# Reshaping a minibinder against the Dictyostelium archease-like protein

An aspartate with a phenylalanine one helical turn to either side marks this site on the archease-like protein of *Dictyostelium discoideum*. Beside that helix run strands and loops bearing a lysine and a tyrosine.

Target sequence: MESYGLGQLKNFEYLDHTADIMFHTWGKDLKEALEQMVLIMNNYMVELDSVELDDSATEQTISVNGHDMDSLLFALLDEFLFVFSTEFIIFKQVQIISFDRENFSIKAIGKGVELDKSKHTTGTEIKAITYSCMKIEENPDKSDIHVIVDI

Starting binder, a helical protein of 88 residues: SEERREKLREIREIFEENRDEFEKVKEVDEDAYDELEDLINRSEEEDISLRELFDARRKFAEAVHVHKMSEKLKKLAYEIFSLLFDIL

Structure prediction before any mutation:
């Protein structure tokens, strides 16, 4: 009988593992980077290129508070995720209309439409916002945000 | 359903087997701990809402982050919240 000379693959398994994804957005300032972060979160769940703002579009005001910039960022994304999870509104436009850095509060307006699986190209469901690797970087002409979410 | 009951059993098991870790949060943010415990207790007897899950999760996640709690606790909490999300 011929010998193999080396051990061969056996005695293994692949196990299920919770997945996550990191979002990175930027802007000329932190306000723009935050707006982009809300939009990229929506885009991950439903491709925004497949979404048209027509006469059915609605506007919704979202107000959040935090205790520092990290928790304010968390609260912003978490509340938009809540609206998607309960009302299934895909926001294609987002504008922060109040940004209180001293008291860590944001008021934003989102404009979007209800999810319609016959029109829209769906992506992956987001389960949760996390603090894992969360980073806010502000420079004179650019702000960057990194957030990991669970999927 | 049987799947829902199995997930609820898993949530209780994680919480009770690691109660010492979760109670460290109580020492620094009693509200965050109390809301999580209440959510778990009520989920075994009645439907909880997504609003309740999101509110409790946000408060607990902030407490763990701000007080730099252990990675073990972070993973255990996320596991519980993921299971709760799955039954809603």
């Amino acid at each position: 009988m011929e010998s193999y000379g080396l051990g061969q693959l056996k005695n293994f398994e692949y196990l299920d593992h919770t997945a996550d994804i990191m979002f990175h957005t930027w802007g000329k300032d932190l306000k723009e980077a935050l707006e982009q972060m809300v939009l990229i979160m929506n885009n991950y769940m439903v491709e925004l290129d497949s979404v048209e703002l027509d006469d059915s579009a609605t506007e919704q005001t979202i107000s959040v508070n935090g205790h520092d910039m990290d928790s304010l960022l968390f609260a912003l994304l978490d509340e938009f995720l809540f609206v998607f999870s309960t009302e299934f509104i895909i926001f294609k436009q987002v504008q922060i209309i109040s940004f209180d850095r001293e008291n860590f509060s944001i008021k934003a307006i989102g404009k979007g439409v209800e999810l319609d699986k016959s029109k829209h190209t769906t992506g992956t469901e987001i389960k949760a916002i996390t603090y894992s690797c969360m980073k806010i970087e502000e420079n004179p002409d650019k702000s960057d945000i990194h957030v990991i979410v669970d999927i | 359903s049987e799947e829902r009951r199995e997930k609820l059993r898993e949530i209780r098991e994680i919480f009770e087997e690691n109660r010492d870790e979760f109670e460290k949060v109580k020492e620094v943010d009693e509200d965050a701990y109390d809301e999580l415990e209440d959510l778990i207790n009520r989920s075994e007897e009645e439907d909880i809402s997504l609003r309740e899950l999101f509110d409790a999760r946000r408060k607990f996640a902030e407490a763990v982050h701000v007080h730099k709690m252990s990675e073990k606790l972070k993973k255990l909490a996320y596991e519980i919240f993921s299971l709760l999300f799955d039954i809603l």

Every structure and binding outcome here comes from computational prediction, not measurement.

The binder's helix 3 lies along the target helix. Its R57 and R58 form salt bridges with that aspartate, D78, while its F54 rests against target D78, L81 and F82. Helix 4 reaches the target segment around K127. Each trial mutates the parent sequence, the best design so far.

## Trial 1: L50→K and E62→Y

On binder helix 3, L50 lies against target S85 and T86, and E62 hydrogen-bonds to target H67. The mutations are predicted to stabilize the complex, and both enter the parent sequence.

K50 still touches T86 and adds a hydrogen bond to the S85 backbone, while Y62 settles against target H67 and S71. The ring plausibly covers more surface and removes a negative charge near an acidic helix, though either mutation could supply the gain.

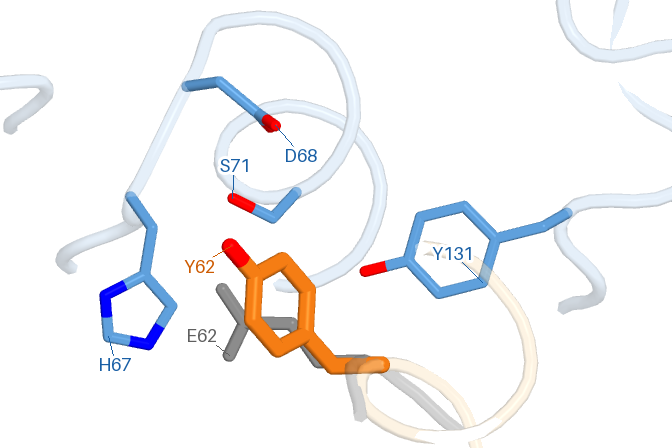
E62→Y, with the old side chain gray, the new one orange, and target H67, D68, S71 and Y131 blue. These views use one predicted model apiece and draw its polar contacts as dashes; some don't hold up in repeat predictions, and the text doesn't count them.

## Trial 2: A61→L, K74→E and S82→V

Binder A61 touches target F74 and Y131. On helix 4, K74 has no lasting partner and S82 hydrogen-bonds to target K127. Together the mutations are predicted to stabilize the complex, so all three carry forward.

L61 meets the same aromatic rings, probably filling the space between them better. E74 grazes target Y131 and S132, and V82 rests on target K127 and D150. Binder Y78 also gains a hydrogen bond to the Y131 backbone. The credit cannot be divided here.

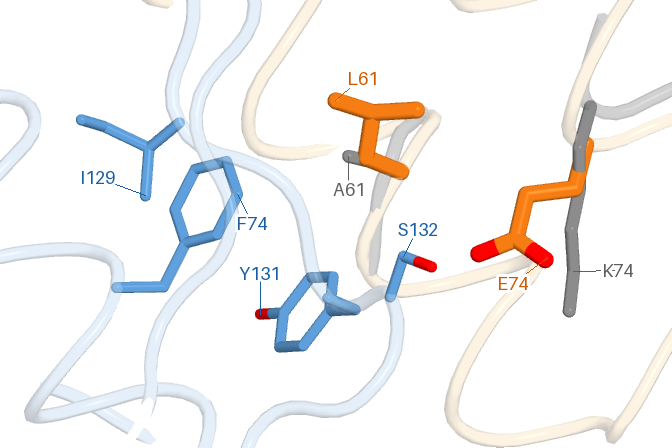
A61→L and K74→E with target F74, I129, Y131 and S132.

## Trial 3: Y78→I

Besides that backbone bond, Y78 on binder helix 4 contacts target T130. Predicted stability is about the same with isoleucine, and the parent sequence stays.

I78 touches target T130 and D150, and binder E74 takes over the bond to the Y131 backbone, which may offset the loss of the hydroxyl.

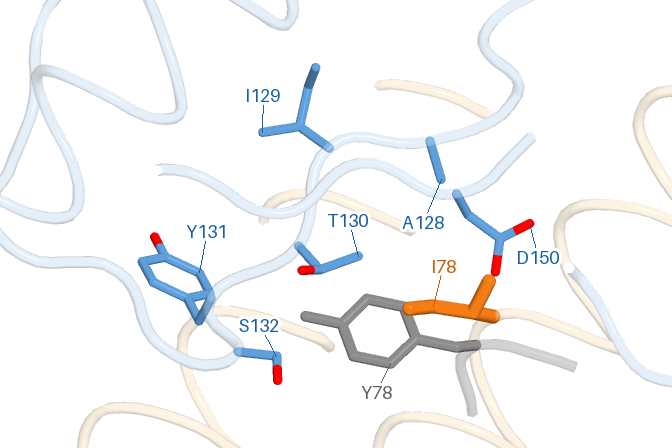
Y78→I near target T130, Y131 and D150.

## Trial 4: D55→K, V82→S and F85→R

Binder D55, on helix 3, makes no consistent contact. On helix 4, V82 touches target K127 and D150, and F85 lies against target E125 and K127. The set is predicted neither to stabilize nor to destabilize the complex appreciably, and is dropped.

R85 adds a salt bridge to E125, S82 only brushes K127, and K55 finds no partner. A gain at 85 might cancel a loss at 82, or each may matter little.

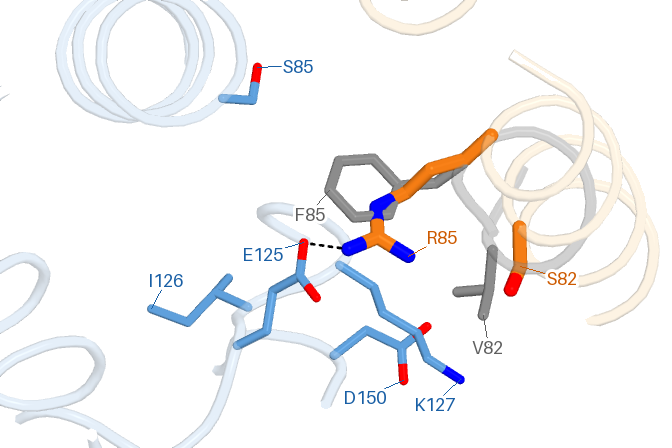
F85→R and V82→S with target E125, K127 and D150.

## Trial 5: R51→F

R51, on binder helix 3, forms a salt bridge with target E79 and leans on target F82. Phenylalanine is predicted to destabilize the complex, so arginine remains.

F51 keeps the F82 contact but cannot pair with E79. Arginine likely suits this spot because it serves both a ring and a carboxylate.

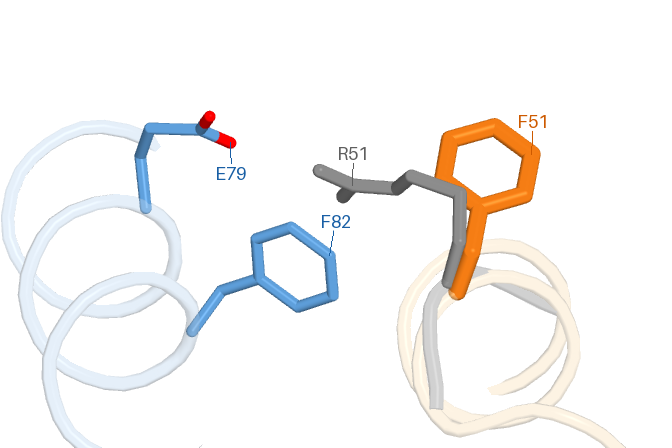
R51→F beside target E79 and F82.

## Trial 6: Y62→K, H65→V and F85→Q

Binder Y62 covers target H67 and S71, binder H65 meets target Y131, and binder F85 meets target E125 and K127. This combination is predicted to destabilize the complex severely and is discarded.

The binder can no longer be placed reliably, so there are no new contacts to read. Removing three rings may strip away too much packing, but no single mutation can be blamed.

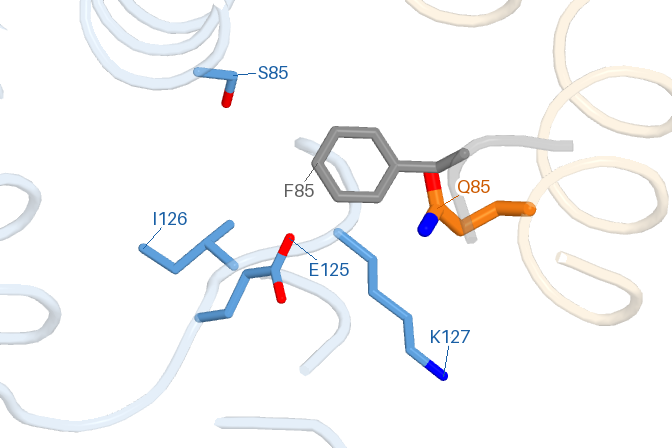
F85→Q with target E125, I126 and K127.

## Trial 7: K75→R

K75, on binder helix 4, has no persistent contact with the target. The swap leaves predicted stability essentially unchanged and is not kept.

R75 finds no partner either, and it preserves the charge, so the target probably sees little difference.

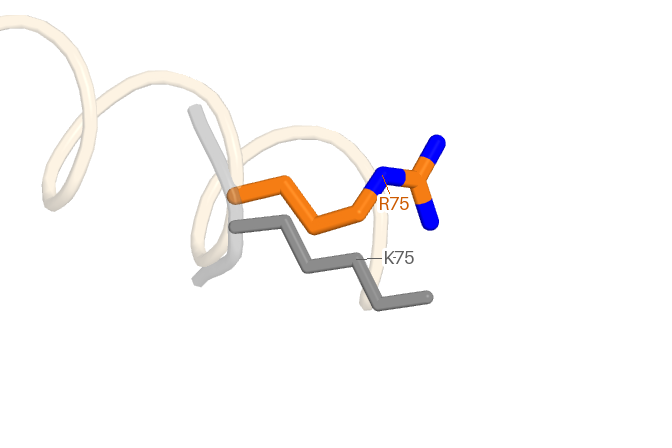
K75→R, with no target residue near enough to draw.

## Trial 8: V66→A

Binder V66 sits on helix 3 without steadily engaging the target. The complex is predicted to be about as stable with alanine, and the parent sequence stands.

A66 is equally unengaged, suggesting that valine's extra bulk adds little here.

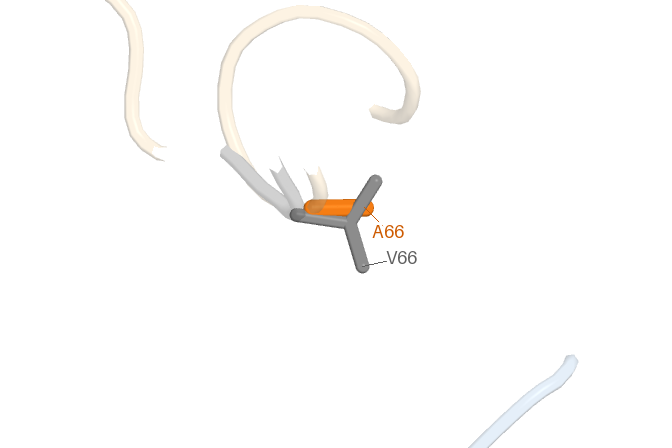
V66→A, with no target residue in drawing range.

## Trial 9: R57→Y

Binder R57 pairs with target D78, hydrogen-bonds to the K127 backbone and touches A128. A large destabilization is predicted for tyrosine, so R57 stays.

Y57 contacts target F74 and A128 and bonds to the I129 backbone, but the salt bridge is gone and binder L61 loses F74. A neutral ring apparently cannot replace a charged group that links the target's helix and strand.

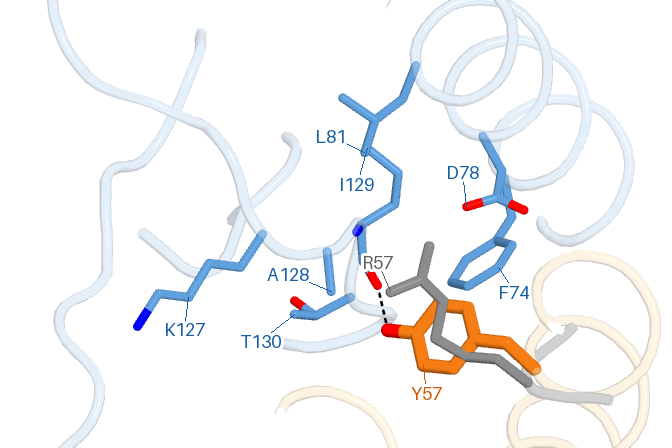
R57→Y among target F74, D78, K127, A128 and I129.

## Trial 10: Y78→A

Binder Y78 still lies on target T130 and bonds to the Y131 backbone. Trimming it to alanine is predicted to stabilize the complex, and A78 joins the parent sequence.

A78 scarcely reaches target D150, while binder H65 gains a hydrogen bond to target D70. That bond also appears in trials that bring no gain, so the contacts do not explain the result. Perhaps a small residue lets helix 4 sit more comfortably.

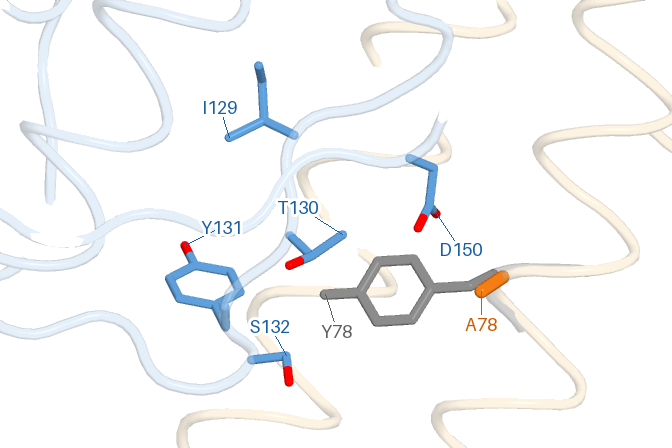
Y78→A near target T130, Y131 and D150.

## Trial 11: E10→R and K75→R

Neither E10, on binder helix 1, nor K75, on helix 4, holds a target contact. Predicted stability hardly moves, and neither mutation is retained.

Both arginines remain unpartnered, suggesting that extra positive charge does little away from the interface.

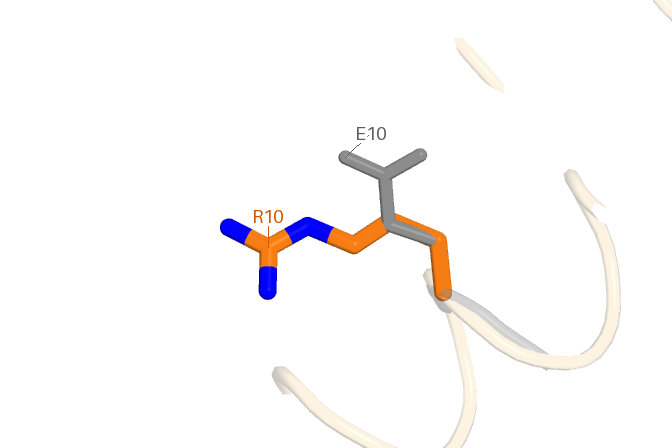
E10→R, with no target residue close enough to show.

## Trial 12: H67→N and A78→I

The binder's own H67, on helix 3, has no regular target partner, and its A78 just grazes target D150. The pair is predicted to destabilize the complex and is set aside.

N67 remains unengaged. I78 presses on target A128, T130 and D150, while binder R57, V82 and F85 lose contact with target A128, D150 and E125, respectively. Crowding at 78 would fit isoleucine matching tyrosine and alanine beating it, although N67 may contribute.

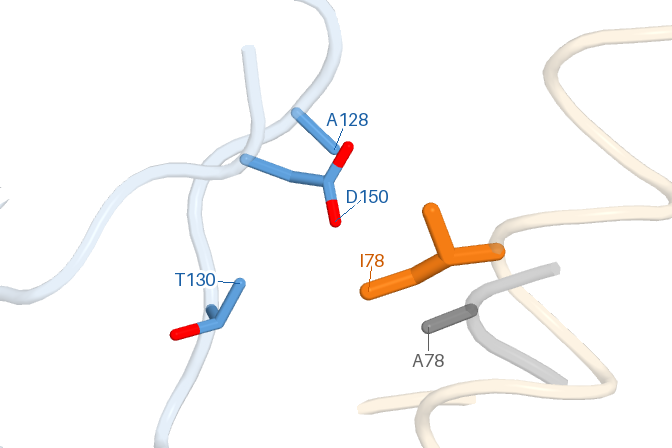
A78→I with target A128, T130 and D150.

## Trial 13: L61→A, Y62→I and E74→K

Binder L61 contacts target F74 and Y131, binder Y62 covers target H67 and S71, and binder E74 skims target Y131 and S132. These mutations are predicted to destabilize the complex greatly, leaving the parent sequence as it is.

A61 still reaches both rings, but I62 touches only H67 and K74 disengages. Binder R51 also loses its salt bridge, and R58 slips off target F74 and A75. Helix 3 may be seated less well, though the cause is not isolated.

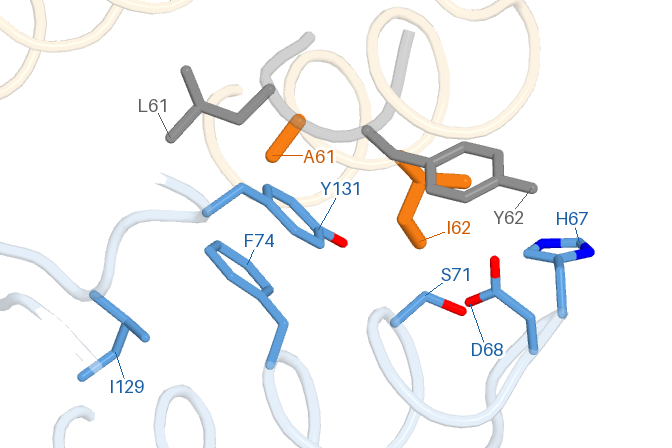
L61→A and Y62→I with target H67, S71, F74 and Y131.

## Trial 14: Y62→S

Here binder Y62, lying against target H67 and S71, changes alone. Serine is predicted to destabilize the complex sharply, and tyrosine is retained.

S62 hydrogen-bonds to H67, as the starting glutamate does, but leaves S71 uncovered. A polar contact seems a poor substitute for the ring's broad surface.

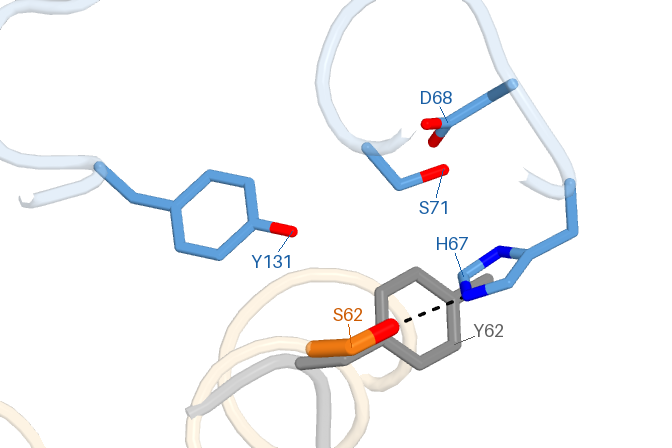
Y62→S beside target H67, D68, S71 and Y131.

## The resulting design and what the target wants

The best design comes from trial 10. Its mutations, L50→K, A61→L, E62→Y, K74→E, Y78→A and S82→V, are together predicted to stabilize the complex greatly relative to the start, with a confidently modelled interface.

Final sequence: SEERREKLREIREIFEENRDEFEKVKEVDEDAYDELEDLINRSEEEDISKRELFDARRKFLYAVHVHKMSEKLEKLAAEIFVLLFDIL

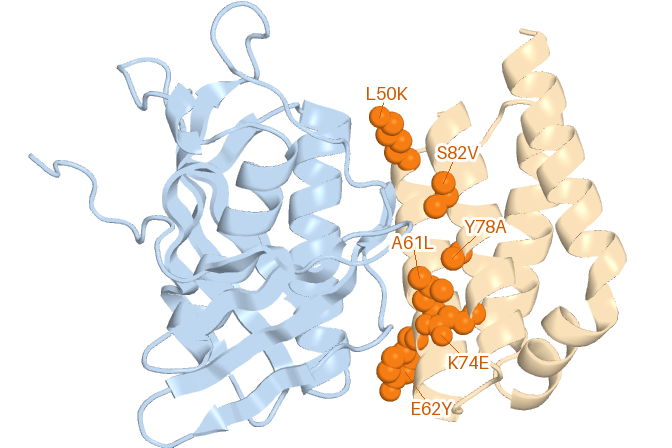
The final complex, with the target pale blue, the binder pale orange, and side chains that differ from the start as orange spheres.

The predictions favor an interface carried by binder helix 3, with arginines facing the target's acids and broad side chains around them. Single mutations most clearly support R57 against target D78, R51 against target E79 and F82, and Y62 over target H67 and S71. Binder F54 and R58 make central contacts but are never varied. Binder K50, L61, H65 and E74 belong to the favored arrangement, though they are tested only in combinations.

On helix 4, the predictions favor a small residue at 78, with V82, F85 and D86 gathered around target K127; serine at 82 and arginine at 85 are tolerated together. They disfavor trading the arginines at 51 or 57 for aromatics, giving up the ring at 62, or adding bulk at 78, and they show no benefit from the mutations tried away from the interface.